Target, the DH domain of human Rho guanine nucleotide exchange factor 40: AQQRLVSELIACEQDYVATLSEPVPPPGPELTPELRGTWAAALSARERLRSFHRTHFLRELQGCATHPLRIGACFLRHGDQFSLYAQYVKHRHKLENGLAALSPLSKGSMEAGPYLPRALQQPLEQLTRYGRLLEELLREAGPELSSECRALGAAVQLLREQEARGRDL

Starting design, a 65-residue minibinder: SMSPTDRRNEIRIDNWEIMVLRQRIAAVIAAGRRGDLGEAEFRRRLGANRTRLAQVEANLARLLA

This is the structural model for those sequences.
């Protein structure tokens, strides 16, 4: 069971790197200058995440393939890089609110409103997915509170901190 | 000495373990009240969890000082 979860995490990471490498369509012309700035900031954060995940984190996870409980330490070693997710959560929240305010239904317009492309939503989805897989790994590890289980628990806390911090920024 | 990142991670570890240990202590107490545990097993589990909790709380206090 632990081995299956680590294999799923590695496959998930490979898919995530691939999705972060996909082009993001440009924003429509109706975005305000402020929202265009937020869009650009989100793209910049996404590129920094792609670089980290592609060049470092995937290899880190692959190195734990035969030692599933070491996964928590991989996340904790890169806590500074995972802080980019808090910035991303902030930008996504601002974009989502700003795009909702531009909705044709809000303004009574027949024109199509701007939409948040899937590629800009995927880092938040990935953050949630990491948390679920780590929690499942903890449940499979049994009742012993080894240093490895404690690191997994702390890694879940690290990930949740990024979502919470992003809402507060 | 310890880096700021390592210190933050140690604080996360201790906070998580305290949360889990408190949950386990509550579960042991509830099981004892239901009569689901023999007296010796109740004392063993409660004592072991309380001892570990005190150790982790002391470590967290040092990290926060």

The site was a mostly helical surface running from target P143 and L145 in a loop, past R150, G153 and A154, to L158, E161 and L76. The binder's first helix lay along it, with N9 and R12 at the L76 end, I13, W16 and E17 in the middle, and V20, L21 and R24 against the loop. All structures and outcomes here were computed, not measured, so experiments might disagree. Edits always refer to the binder, and the starting design served as the first running best.

The sequence containing N9T+R12Y+W16Y was predicted to bind far more loosely. Binder N9 had hydrogen-bonded to the backbone of target L76, R12 had formed a salt bridge with target E161, and W16 had spanned the target from L138 to Q157. The variant had no reliable placement, so its new contacts were unknown and no single edit could be blamed.

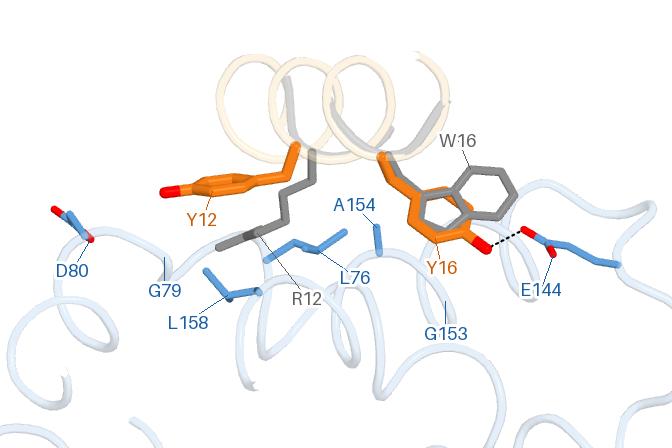
W16Y and R12Y with target residues including L76, G153 and A154, the old binder laid onto the new pose (old side chains gray, new ones orange, target blue). Throughout, dashed lines are the polar contacts of just the one model drawn; the text goes by what most predictions agree on, which may be fewer bonds.

The modelled interaction of the N9E+I13Y+W16S variant lost a great deal of strength against the running best. Binder I13 had rested on target R150 and A154, beside W16. Serine offers little of tryptophan's nonpolar surface and tyrosine is bulkier than isoleucine, but the pose was too uncertain to test either explanation.

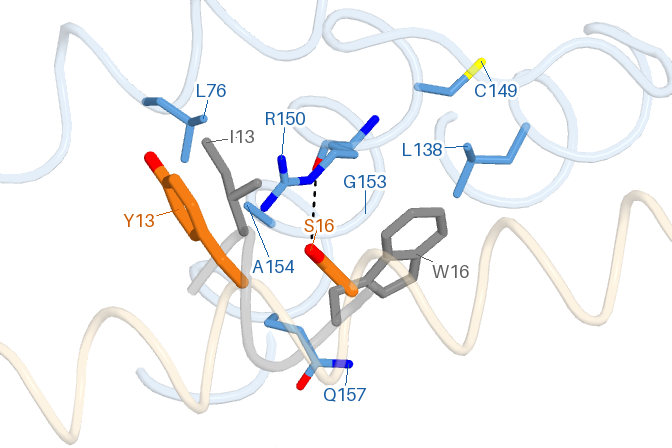
W16S and I13Y, with target residues including L138, R150 and A154.

Once R12I+W16Q+E17V+R24M was made, the predicted interaction was severely undermined. Besides the tryptophan, these edits removed the side chains that formed salt bridges with target E161 and R150 and a hydrogen bond to the backbone of target P143. No dependable pose emerged, plausibly because anchors were lost all along the helix.

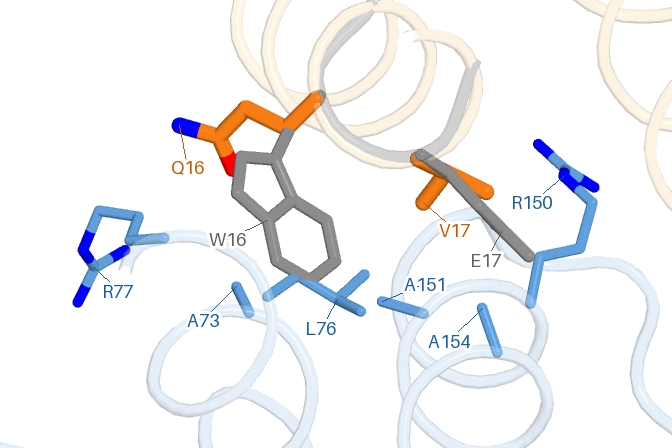
W16Q and E17V with target residues including L76, R150 and A154, the old binder laid onto the new pose.

The W16L+E17Q variant was expected to bind about as strongly as the running best, and was not kept. It sat differently: binder L16 met target L76, A154 and L158, while Q17 hydrogen-bonded to target Q157 in place of the salt bridge to R150. Leucine seemed to find another hydrophobic patch, so this did not show that it could replace tryptophan in the original pose.

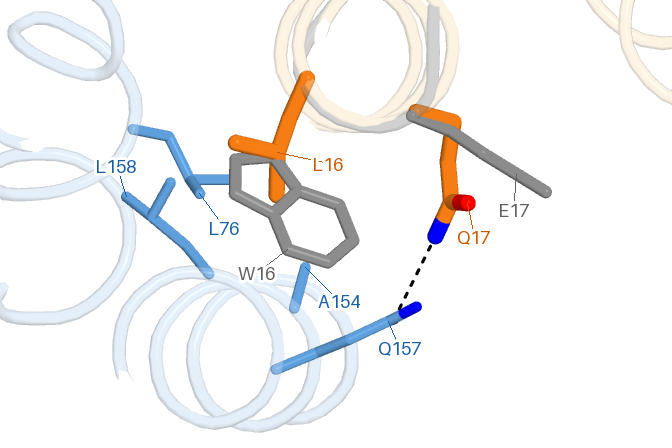
W16L and E17Q with target L76, A154, Q157 and L158, the old binder laid onto the new pose.

The sequence containing N9F+W16Y bound far more loosely in the prediction. Phenylalanine cannot make asparagine's side-chain hydrogen bond to target L76, and tyrosine covers less surface than tryptophan. With no trustworthy pose, the effects could not be separated.

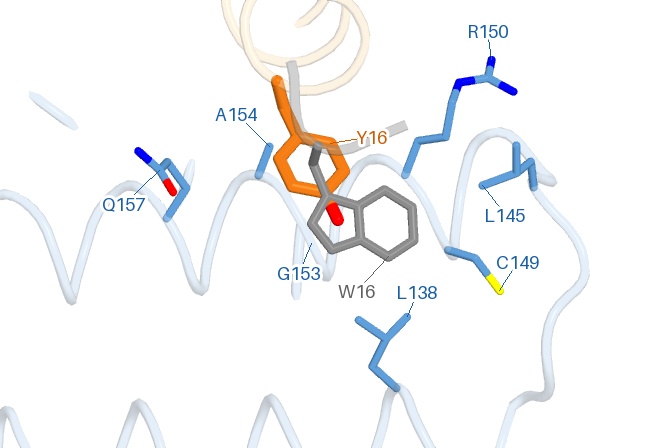
W16Y, with target residues including L138, L145 and R150.

The interaction made by the N9I+I13K variant gained predicted strength, and this became the running best. Binder I9 gave up the backbone hydrogen bond but lay against target L76 and R77. Binder K13 hydrogen-bonded to target S147 and ran alongside R150 and A151, despite sharing R150's positive charge. Nearby, binder D14 gained a salt bridge to target R150, W16 exchanged target C149 for A154, and R12 lost some packing. Nonpolar contact at position 9 and a longer polar reach at 13 may both have helped.

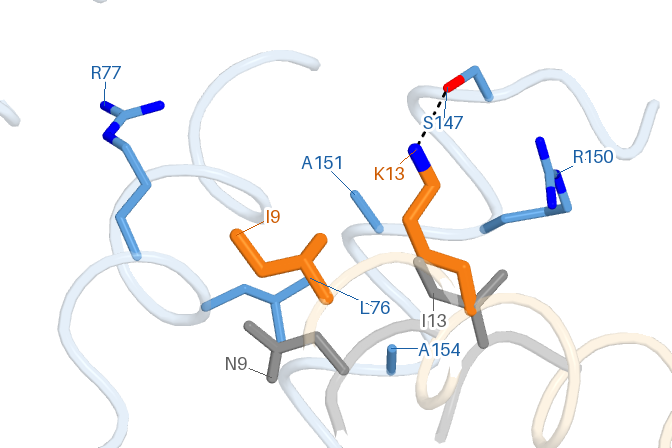
I13K and N9I, with target residues including L76, R77, S147 and R150.

With T5E+R12Y+N15R+W16Y made, the modelled interaction was undermined. Binder E5 and R8 gained salt bridges to target R77 and D80, respectively, while R15 found no steady partner. However, binder Y12 traded the salt bridge with target E161 for contact with L76, Y16 fell short of target L138 and L145, and D14 lost its pairing with target R150. The new charge pairs apparently did not cover these losses.

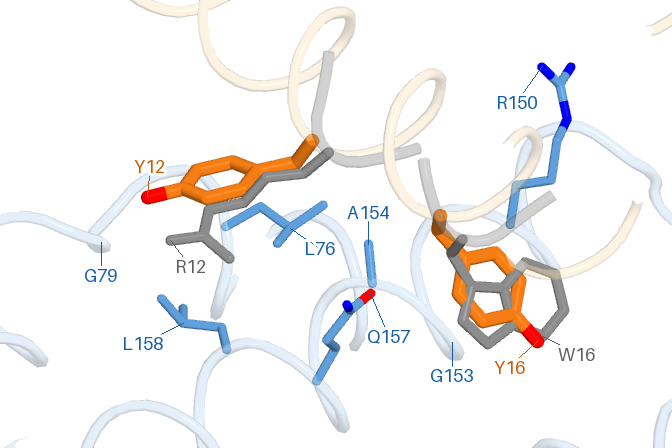
W16Y and R12Y, with target residues including L76, R150, A154 and L158.

The I9Y+W16N+R52W variant was predicted to bind far less strongly. Replacing binder R52 removed a positive charge near target R150, which might have been helpful alone. But the variant also replaced the isoleucine against target L76 and R77 and put a small polar group at position 16, and it could not be placed with confidence.

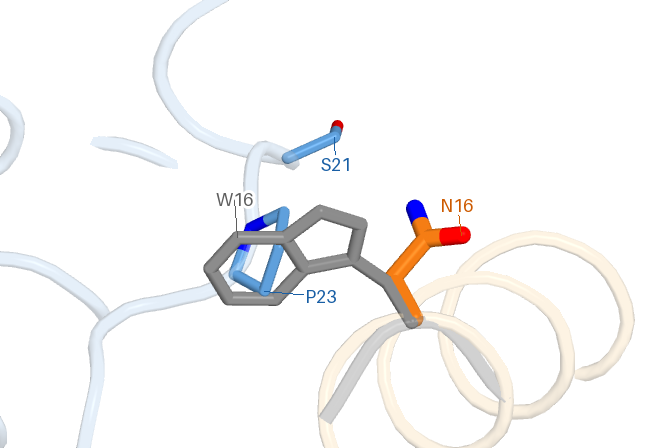
W16N with target S21 and P23, the old binder laid onto the new pose.

The sequence containing R12H+K13M+N15R+W16Y was computed to bind much more loosely. Binder H12 touched target L76 but lost L158 and the E161 salt bridge, and M13 stayed against target S147 without the hydrogen bond. Binder Y16 reached target Q157 while losing L138 and L145, and R15 again made no lasting contact. Losing the polar interactions at both 12 and 13 was a plausible cause, which added packing from binder T5 and M19 did not offset.

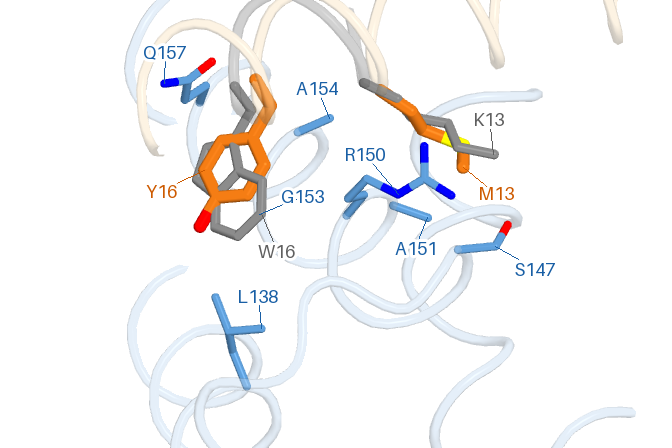
W16Y and K13M, with target residues including S147, R150 and Q157.

The predicted interaction of the W16Q+L21M variant lost much of the running best's strength, and its pose was unresolved. Binder L21 had only grazed target L145, whereas W16 had covered the middle of the site. That made the loss of the aromatic ring the likelier cause, although it was not tested alone.

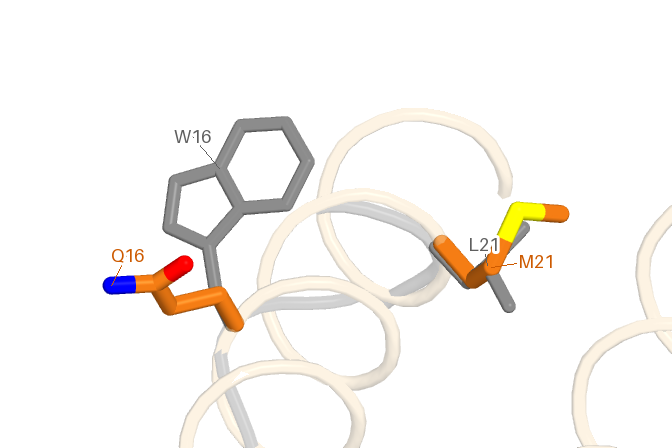
W16Q and L21M, the old binder laid onto the new pose, with no target residue near enough to draw.

Once W16F+Q55E+R62A was made, the computed interaction was strengthened, and all three edits were carried forward. Binder F16 lay on target R150, G153, A154 and Q157, no longer reaching L138 or L145, and the salt bridge from binder D14 was lost. Glycine and alanine leave a flat patch on a helix, which may suit a phenyl ring. Binder E55 and A62, on the second helix, had no steady target contact, but they lowered the binder's positive charge and could have contributed indirectly.

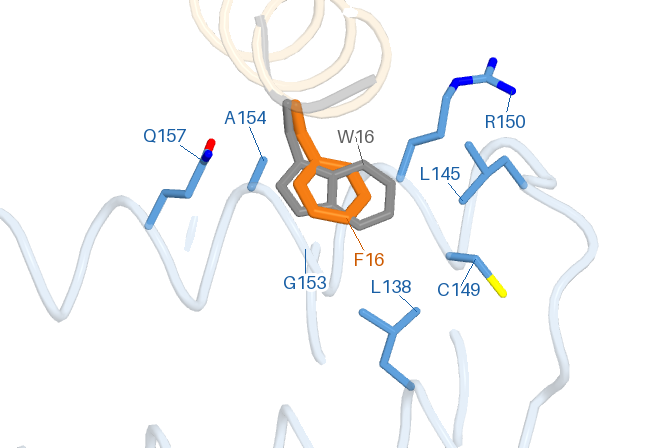
W16F, with target residues including R150, G153, A154 and Q157.

The F16Y+A26E+N49L+N59E variant was expected to bind slightly more strongly, and became the running best. Binder Y16 met the same target residues as F16, and the other new side chains made no lasting contact, so the contacts did not explain the small gain. Tyrosine was evidently acceptable here, suggesting that the earlier W16Y variants suffered from their other edits or their sequence background.

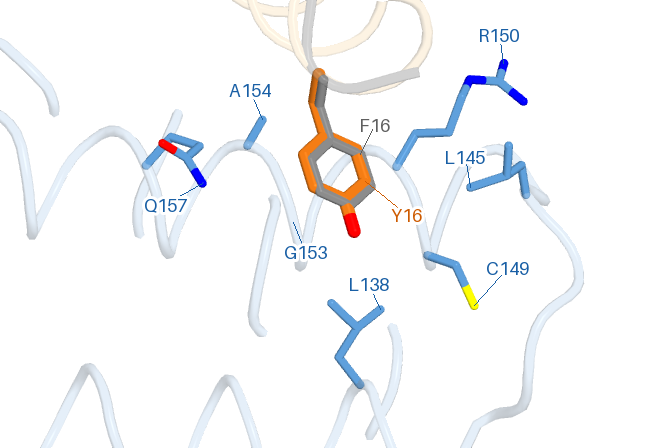
F16Y, with target residues including R150, G153, A154 and Q157.

The sequence containing E26A+R33E+L37I+G38P bound with about unchanged tightness in the model, and was not kept. These positions, in the binder's first helix and the following loop, did not steadily engage the target before or after. Binder T5 settled against target R77 and K13 no longer had its charge close to target R150, without clear benefit.

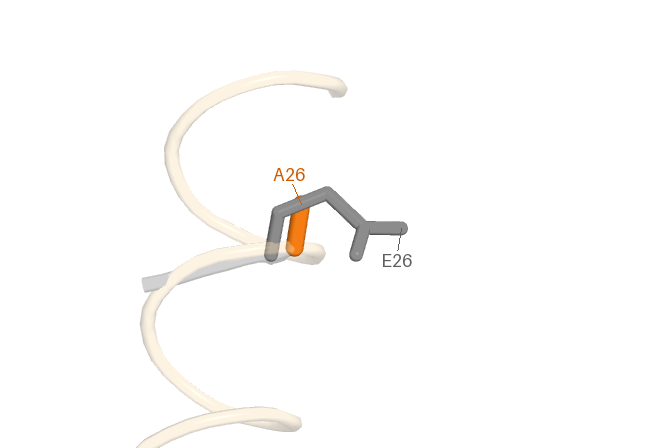
E26A, with no target residue near enough to draw.

The interaction made by the N15R+G47A+T51R variant roughly kept the predicted strength of the running best, which stayed in place. Neither the old nor the new residues held a steady target contact, consistent with the neutral result.

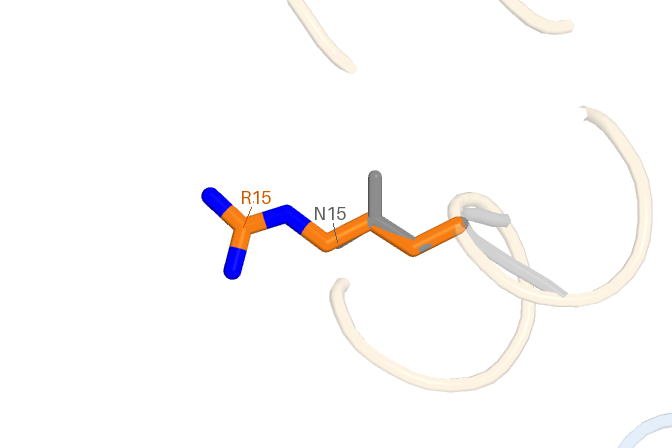
N15R, with no target residue within drawing range.

The best design overall carried N9I+I13K+W16Y+A26E+N49L+Q55E+N59E+R62A. It was predicted to bind far better than the start, with a confidently modelled interface.

Final sequence: SMSPTDRRIEIRKDNYEIMVLRQRIEAVIAAGRRGDLGEAEFRRRLGALRTRLAEVEAELAALLA

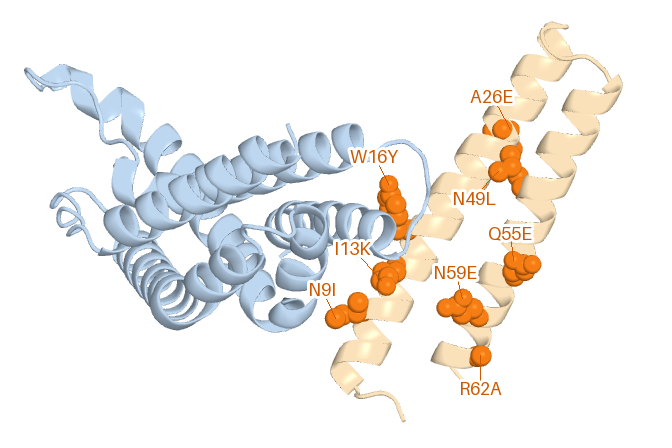
The whole final complex, with the target pale blue, the binder pale orange and side chains that differ from the start as orange spheres.

The predictions favored a single helical face centered on an aromatic residue at binder position 16, lying over target G153 and A154 between R150 and Q157. Phenylalanine or tyrosine served in the best designs, so tryptophan's reach to target L138 appeared dispensable. Toward one end, they favored isoleucine at 9 against target L76 and R77, arginine at 12 for target L158 and E161, and lysine at 13 to hydrogen-bond with target S147, though I9 and K13 were only introduced together. Toward the other, the best design kept glutamate at 17 paired with target R150, methionine at 19 on target Q157, aliphatic residues at 20 and 21 on target L145, and arginine at 24 for the backbone of target P143.

The predictions disfavored every variant with serine, asparagine or glutamine at 16, an aromatic residue at 9, or a replacement for R12, although each came with other edits. Binder positions away from the interface were more forgiving, and looked the safer place to adjust charge or stability.